User: Which surface does this minibinder cover on the molybdopterin synthase sulfur carrier subunit from Candidatus Hadarchaeia?

Target: MKIKVTFYTRLKEFTGEAQTTVELEENGTVLDLMKKLAEKYGKPFEEYVLDPNQGIKPYIKVVAKAPATGEKLKDGSSVSILLDTDAFLKGRKEVEIYPIIGGG

Starting binder: GPPINVDDLKVFYNDNDQLVLIMPEGTVIKTPVKGISAKELIKRLKKVAEEYVEIARARGFEVTEKQKKELFEKMKKFVEEEDKKSQ

Modelled complex:
Amino acid sequence: MKIKVTFYTRLKEFTGEAQTTVELEENGTVLDLMKKLAEKYGKPFEEYVLDPNQGIKPYIKVVAKAPATGEKLKDGSSVSILLDTDAFLKGRKEVEIYPIIGGG
Amino acid sequence: GPPINVDDLKVFYNDNDQLVLIMPEGTVIKTPVKGISAKELIKRLKKVAEEYVEIARARGFEVTEKQKKELFEKMKKFVEEEDKKSQ
């Protein structure tokens, strides 16, 4: 399956691009996606998004749009869902990745 | 269903002229902010909080009226403080 990935804020400094496409197995997870991206973009990206145990760092948020129907609020605001590290990406077409540091 | 934790709310502006709300149960809402005053944005966020309650309940989460108001006040406070920085 093909997943379109959008990078926000400092992540674009590591990738050099706002968007890419990643191919995953049908049982691919968010963690599998991040490992593929680390393979693509190299050590600086890897060290920013993965910890030494190859888990996703807590300040990295992965967000997906609904696969079947776009959810929108009455004012046109878009609605998506935060995905956990082990969430399967089957049925997803797009994800967004944010580095969110502080608070919480 | 399970309760939400209001303190898990994250609020920030992204680099695409949107206010991003990461809600406690994992819903993410992006509101366009370009050309919108802080006061108008706060009005929209009150309605956003109301619609969020329906989304969270449909996903099986408990959200009380007190929690809805607390979420809105946190969003409002963020917008007001960011607006002061631009003055």
């Amino acid at each position: 399956m093909k997943i379109k990935v959008t990078f926000y804020t400092r992540l674009k400094e590591f990738t050099g691009e706002a968007q890419t496409t990643v191919e995953l197995e049908e049982n691919g997870t968010v963690l599998d996606l991040m490992k593929k991206l680390a393979e693509k973009y190299g050590k600086p990206f890897e060290e920013y998004v993965l910890d030494p145990n190859q888990g996703i760092k807590p300040y990295i948020k992965v967000v997906a749009k609904a696969p079947a129907t776009g959810e929108k609020l009455k004012d046109g605001s878009s609605v998506s869902i935060l995905l956990d590290t082990d969430a399967f990406l089957k049925g997803r077409k797009e994800v967004e990745i944010y580095p969110i540091i502080g608070g919480g | 269903g399970p309760p939400i934790n209001v303190d898990d709310l994250k609020v920030f502006y992204n680099d695409n002229d949107q206010l991003v709300l990461i809600m406690p149960e994992g819903t993410v809402i992006k509101t366009p902010v370009k050309g919108i005053s802080a006061k108008e944005l706060i009005k929209r966020l009150k309605k956003v909080a109301e619609e969020y309650v329906e989304i969270a309940r449909a996903r099986g989460f408990e959200v009380t009226e007190k929690q809805k108001k607390e979420l809105f006040e946190k969003m409002k406070k963020f917008v007001e403080e960011e607006d002061k920085k631009s003055q």

Expert: It covers an exposed strand edge and the patches around it. The binder's third strand pairs with target Ser78, Ser80 and Leu82, its first helix rests on target Leu73, and its first strand and the following loop reach target Tyr98, Ile100, Tyr8, Thr9 and Lys12. Every structure and binding effect here comes from computation, not experiment. Each mutant is compared with the parent sequence, the best binder so far.

User: Take Asp15 to Ile, Thr27 to Phe, Ile29 to Met and Arg59 to Phe. Asp15 bonds to target Thr9 and Lys12, Ile29 touches target Leu73, and the others graze the paired strand. Would these swaps help or hurt?

Expert: Hurt badly, by prediction. No reliable pose emerges. Losing Asp15's salt bridge may contribute, but no swap is isolated.

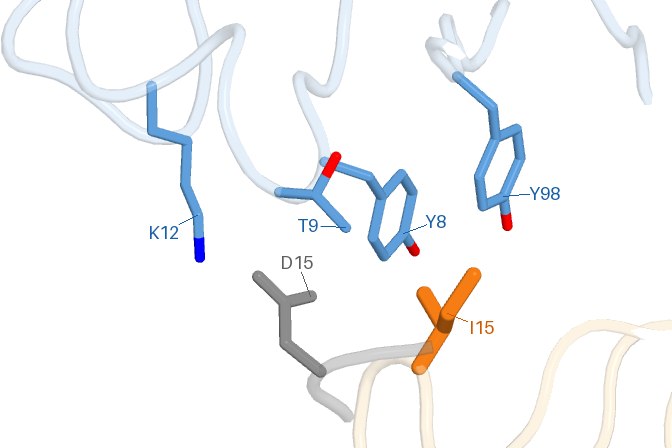
Asp15 to Ile, overlaid on the parent's pose near target Thr9 and Lys12, with the old side chain gray, the new orange and target residues blue. Throughout, dashed lines are the polar contacts of just the one model drawn; the text counts only contacts that most of the models share.

User: What is your verdict on Val28 to Asn with Arg59 to Val? Val28 lies against target Val63 and Leu82, while Arg59 brushes target Ile81.

Expert: A major predicted hindrance, with no dependable placement. Polar Asn may suit that greasy patch poorly, though either swap could be responsible.

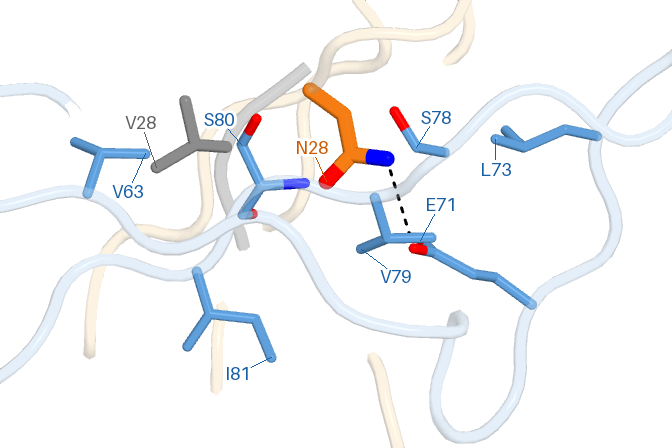
Val28 to Asn near target Val63, Ser80 and Ile81.

User: Rate Asn16 to Leu with Val48 to Phe. Asn16 has no lasting contact, and Val48 touches target Leu73.

Expert: It hurts predicted binding. Leu16 reaches target Tyr8 and Phe48 keeps Leu73, but binder Ile29 and Glu51 lose Leu73. The larger ring may displace its neighbours.

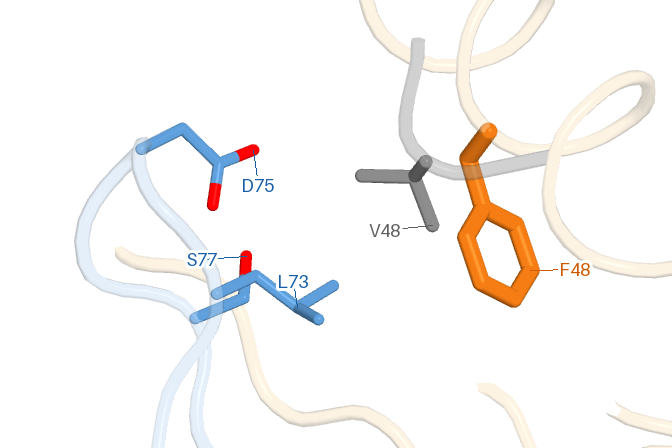
Val48 to Phe beside target Leu73, Asp75 and Ser77.

User: Would Asp7 to Tyr, Val20 to Thr, Arg44 to Ser and Glu51 to Arg help or hurt? The first three have little or no contact. Glu51 touches target Leu73 and Lys74, bonding to the latter's backbone.

Expert: They are predicted to hurt greatly, leaving the pose uncertain. Arg51 would put positive charge near target Lys74, one possible cause among several.

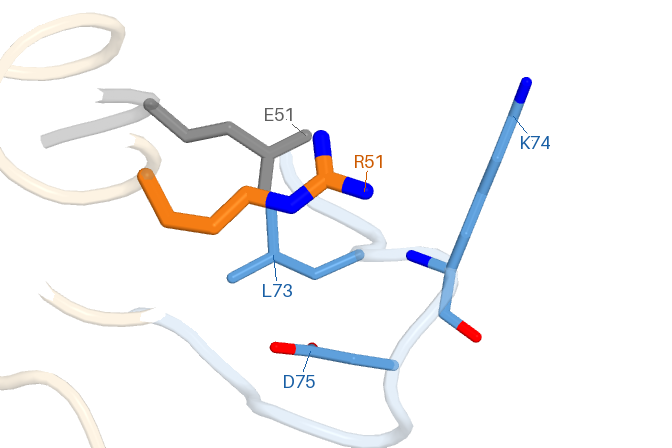
Glu51 to Arg near target Leu73, Lys74 and Asp75.

User: Your verdict on Phe12 to Trp, Asp15 to Val, Val20 to Tyr and Thr27 to Tyr? Phe12 sits on target Tyr98 and Ile100, Asp15 holds target Thr9 and Lys12, and the others make glancing contact.

Expert: A severe hindrance in the model, which finds no convincing complex. Three larger rings may crowd the interface, and Val cannot form a salt bridge.

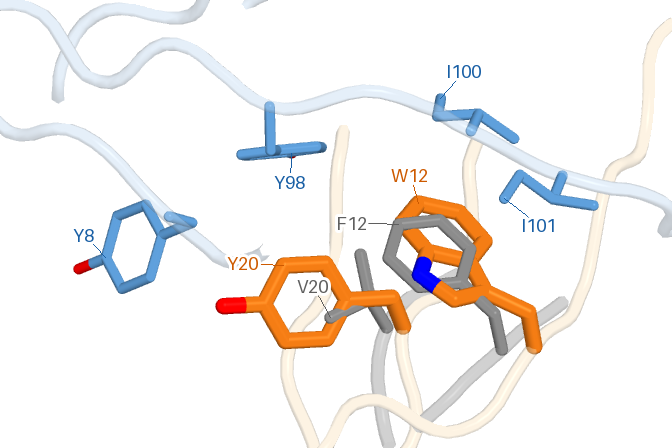
Phe12 to Trp and Val20 to Tyr near target Tyr98 and Ile100.

User: Rate Arg59 to His alone. Arg59 only skims target Ile81.

Expert: It hurts, the prediction says. His59 skims Ile81 too, while binder Glu51 now lies near the like charge of target Asp75. The local contact doesn't explain the loss.

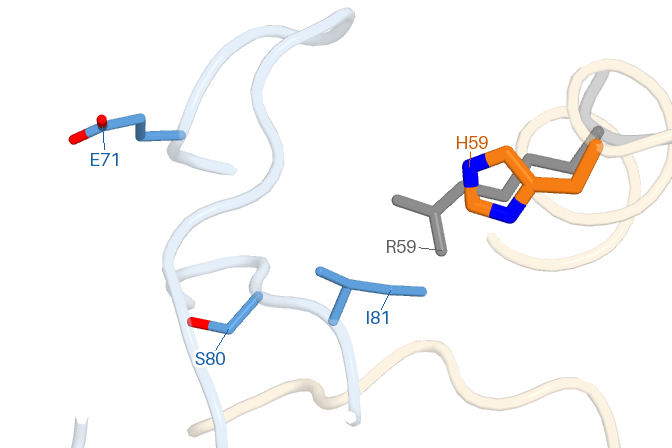
Arg59 to His near target Glu71, Ser80 and Ile81.

User: Would Asp15 to Glu help or hurt? Asp15 touches target Thr9, hydrogen-bonds to its backbone and forms a salt bridge with target Lys12.

Expert: Help, as modelled. Glu keeps all of that, while binder Asn14 and Asn16 gain hydrogen bonds to target Tyr98 and Tyr8 respectively. The extra carbon probably lets the loop settle without sacrificing the salt bridge. Glu15 joins the parent sequence.

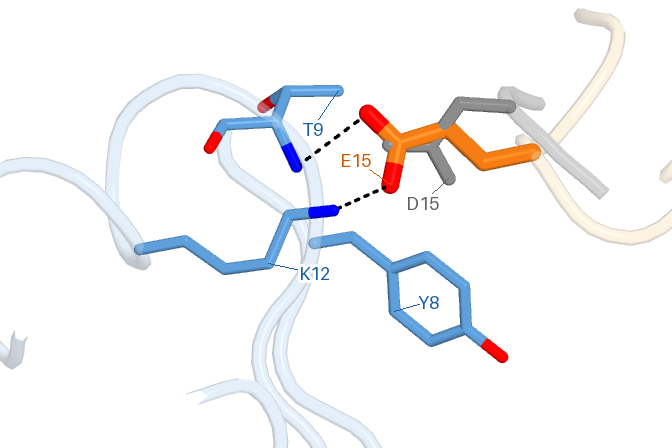
Asp15 to Glu beside target Tyr8, Thr9 and Lys12.

User: Your verdict on Thr27 to Asn with Arg59 to Tyr? Both old residues lightly touch target Val79 and Ser80.

Expert: A large predicted hindrance, without a trustworthy pose. Such faint contacts explain little, although Asn generally favors strands less than Thr does.

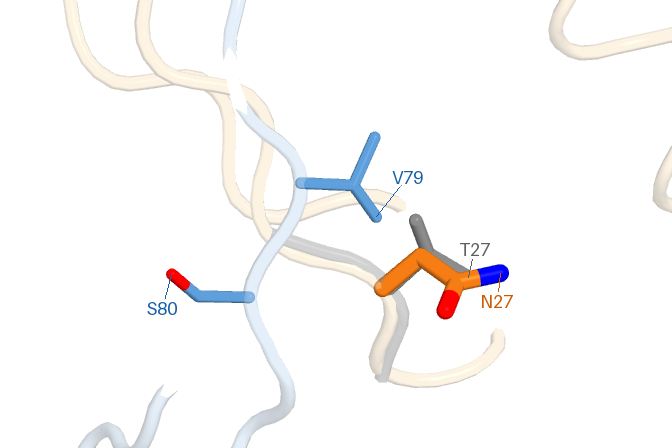
Thr27 to Asn near target Val79 and Ser80.

User: Rate Glu15 to Arg with Asn16 to Glu. Glu15 holds target Thr9 and Lys12, and Asn16 bonds to target Tyr8.

Expert: It hurts the computed interaction. Arg15 loses Thr9 and faces positive Lys12. Glu16 keeps the Tyr8 bond but approaches negative target Glu96. Either repulsion could contribute.

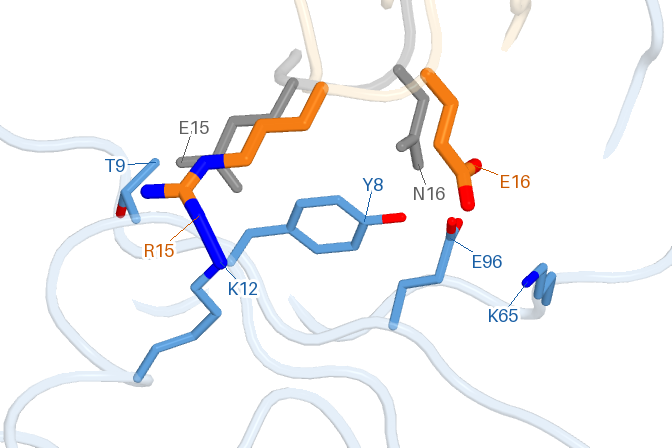
Glu15 to Arg and Asn16 to Glu near target Tyr8, Lys12 and Glu96.

User: Would Lys10 to Tyr with Lys68 to Arg help or hurt? Lys10 bonds to the backbone of target Gly103, and Lys68 has no stable contact.

Expert: They are predicted to help. Tyr10 trades that bond for packing against target Lys61 and Ile100, whose hydrocarbon portions suit a ring. Arg68 stays clear of the target, so Tyr10 is the likelier contributor, though it isn't tested alone. Both carry forward.

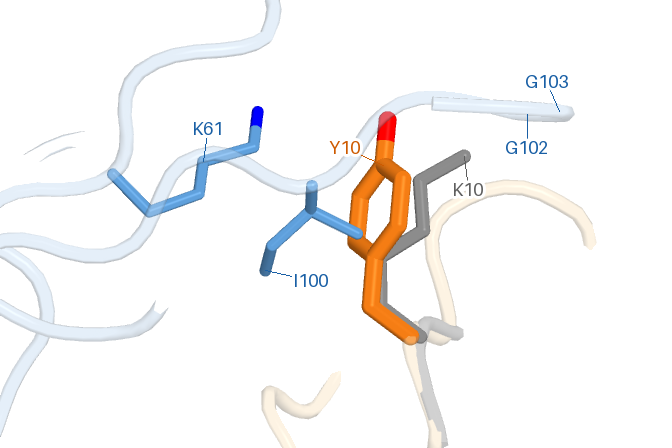
Lys10 to Tyr near target Lys61, Ile100 and Gly103.

User: Your verdict on Gly26 to Glu with Glu51 to Val? Gly26 pairs with target Leu82's backbone, and Glu51 holds target Leu73 and Lys74.

Expert: A strong hindrance to predicted binding. Glu26 keeps the pairing and packs against Leu82, but nears negative target Asp84. Val51 loses Lys74, and binder Ile29 loses Leu73. Repulsion and the missing hydrogen bond may both matter.

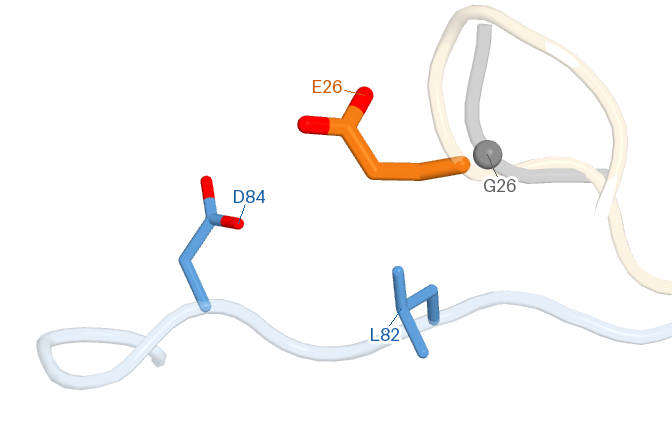
Gly26 to Glu beside target Leu82 and Asp84.

User: Rate Glu15 to Asp with Thr31 to Ile. Glu15 contacts target Tyr8, Thr9 and Lys12, and Thr31 bonds to target Ser77.

Expert: It hurts considerably in the model. Asp15 keeps the salt bridge but loses Thr9, Ile31 only brushes Ser77, and binder Asn14 loses its bond to target Tyr98. The shorter acid fares worse here, consistent with the earlier single swap, though Ile31 may share the blame.

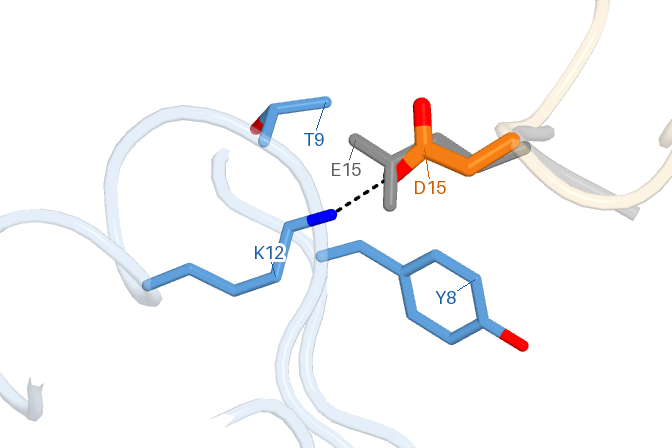
Glu15 to Asp near target Tyr8, Thr9 and Lys12.

User: Would Ile4 to Val, Gln18 to Glu, Thr31 to Val and Arg59 to Lys help or hurt? The first two lack steady contacts, Thr31 bonds to target Ser77, and Arg59 grazes target Ile81.

Expert: Help, according to the prediction, and all four enter the parent sequence. Val4 and Glu18 make no lasting contact, Val31 brushes target Asp75 and Ser77, and Lys59 still grazes Ile81. These contacts don't explain the gain, but Thr31's hydrogen bond appears dispensable.

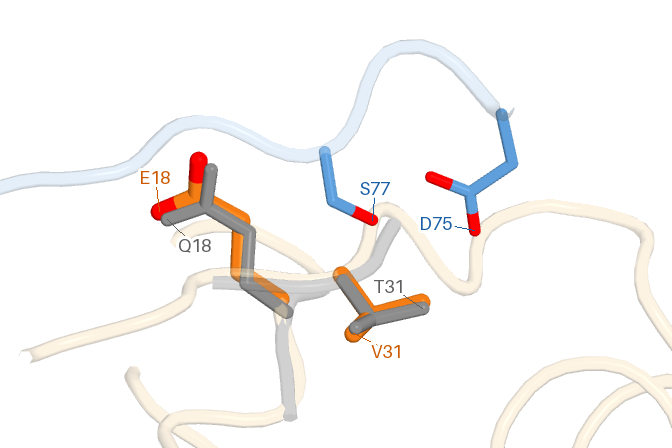
Thr31 to Val and Gln18 to Glu, shown with target Asp75 and Ser77.

User: Your verdict on Tyr10 to Lys with Glu15 to Asp? Tyr10 covers target Lys61 and Ile100, while Glu15 contacts target Tyr8, Thr9 and Lys12.

Expert: A substantial predicted hindrance. Lys10 hardly reaches Ile100, Asp15 loses Thr9, and binder Asn16 loses its Tyr8 bond. Both ring packing and the acid's reach probably count.

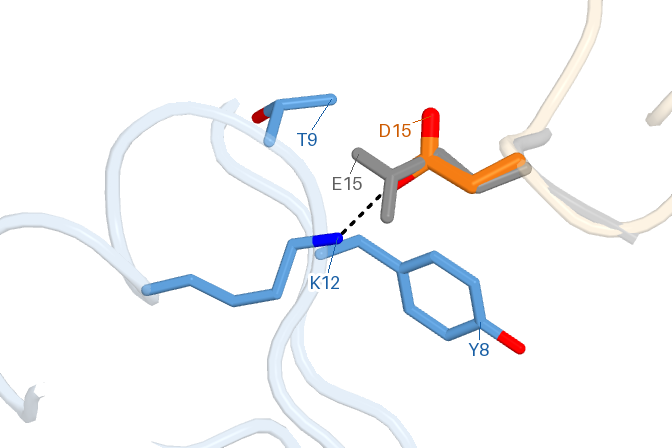
Glu15 to Asp beside target Tyr8, Thr9 and Lys12.

User: Rate Val31 to Glu. Val31 sits lightly against target Asp75 and Ser77.

Expert: It hurts predicted binding sharply. Glu31 brings negative charge next to Asp75, and binder Asn14 loses target Tyr98. Repulsion likely shifts the binder.

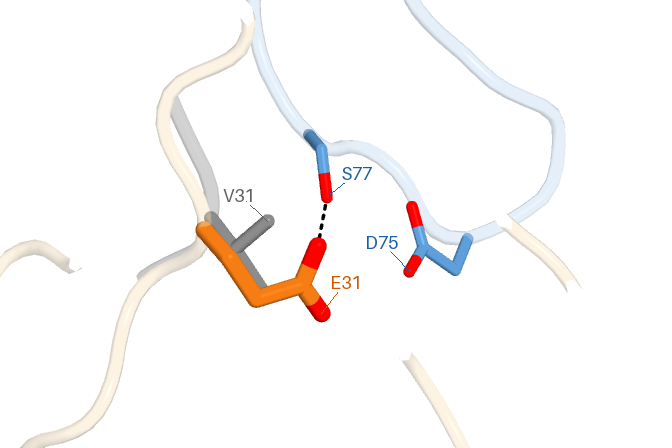
Val31 to Glu near target Asp75 and Ser77.

User: Would Lys30 to Tyr help or hurt? Lys30 pairs with target Ser78's backbone and forms a salt bridge with target Glu96.

Expert: Hurt heavily, as computed. Tyr30 keeps the pairing, touches target Val63 and hydrogen-bonds to Glu96, while binder Asn14 loses target Tyr8. A neutral hydroxyl apparently cannot replace the positive charge.

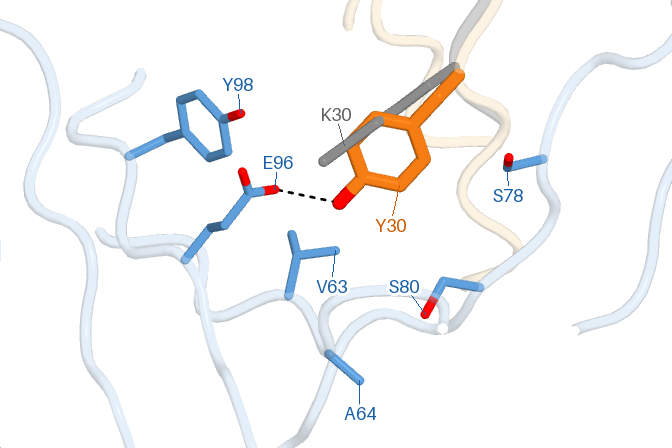
Lys30 to Tyr near target Val63, Ser78 and Glu96.

User: Your verdict on Val48 to Tyr? Val48 rests on target Leu73.

Expert: A large hindrance in the prediction. Tyr48 keeps Leu73 and adds hydrogen bonds to target Asp75 and Ser77, yet binder Asn14 loses target Tyr98. As with Phe48, bulk here may disturb the fit elsewhere.

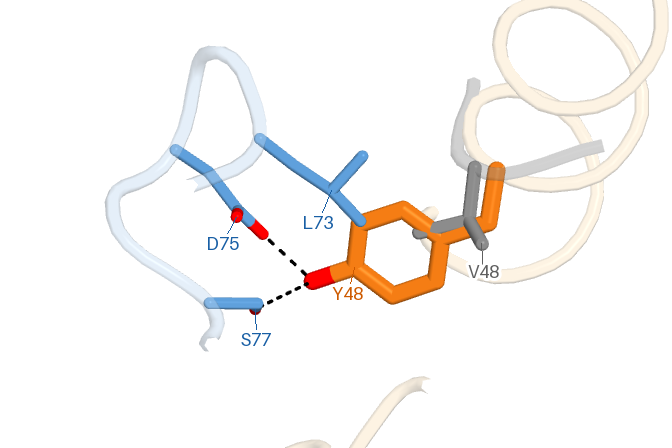
Val48 to Tyr beside target Leu73, Asp75 and Ser77.

User: Rate Phe12 to Asp. Phe12 lies across target Tyr98 and Ile100.

Expert: It hurts the modelled interaction severely. Asp12 holds no steady contact, and binder Glu15 slips off target Tyr8. A short, charged side chain presumably cannot cover this hydrophobic patch.

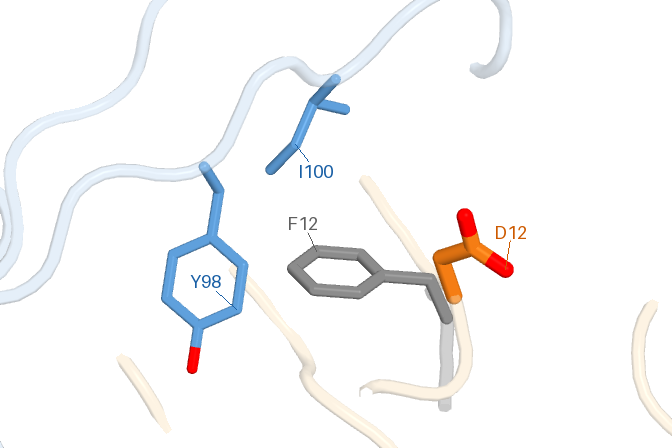
Phe12 to Asp near target Tyr98 and Ile100.

User: Would Asn16 to Asp help or hurt? Asn16 hydrogen-bonds to target Tyr8.

Expert: Neither, really, by prediction. Asp16 keeps the bond, probably because both similarly sized side chains can accept it. The parent sequence keeps Asn16.

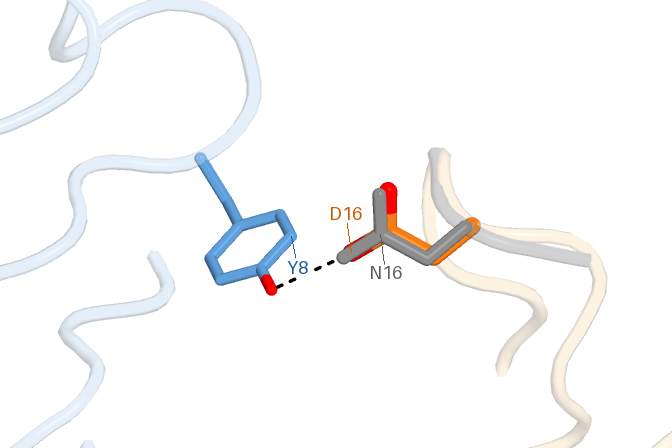
Asn16 to Asp beside target Tyr8.

User: Which design comes out best, and what does this target want?

Expert: The best carries Ile4 to Val, Lys10 to Tyr, Asp15 to Glu, Gln18 to Glu, Thr31 to Val, Arg59 to Lys and Lys68 to Arg. It is predicted to bind far better than the start, with a confidently modelled interface.

Final binder: GPPVNVDDLYVFYNENDELVLIMPEGTVIKVPVKGISAKELIKRLKKVAEEYVEIARAKGFEVTEKQRKELFEKMKKFVEEEDKKSQ

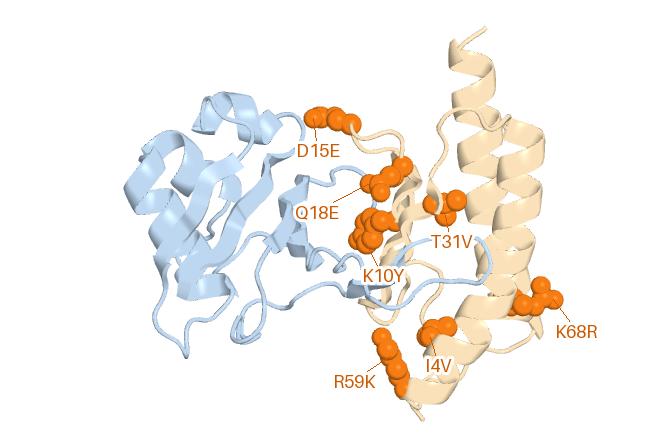
The final complex, with the target pale blue, the binder pale orange and side chains that differ from the start as orange spheres.

The predictions favor a binder strand paired to the target through Gly26, Val28 and Lys30, with Val28 on a hydrophobic patch and Lys30's positive charge meeting target Glu96. They favor binder rings at positions 10 and 12, covering target Lys61, Ile100 and Tyr98. In the binder's loop, Glu15 offers the charge and reach for target Lys12 and Thr9, Asn14 bonds to target Tyr98, and Asn or Asp at 16 serves target Tyr8. Around target Leu73, they favor keeping binder Ile29, a compact Val48 and Glu51, which also bonds to target Lys74's backbone.

They disfavor acids at binder positions 12 and 31, and rings replacing Lys30 or Val48, even when those add contacts. With less certainty, since other swaps came along, they disfavor an acid at binder position 26 or a positive charge at 15. At binder position 59, only Arg and Lys appear in the designs they favor.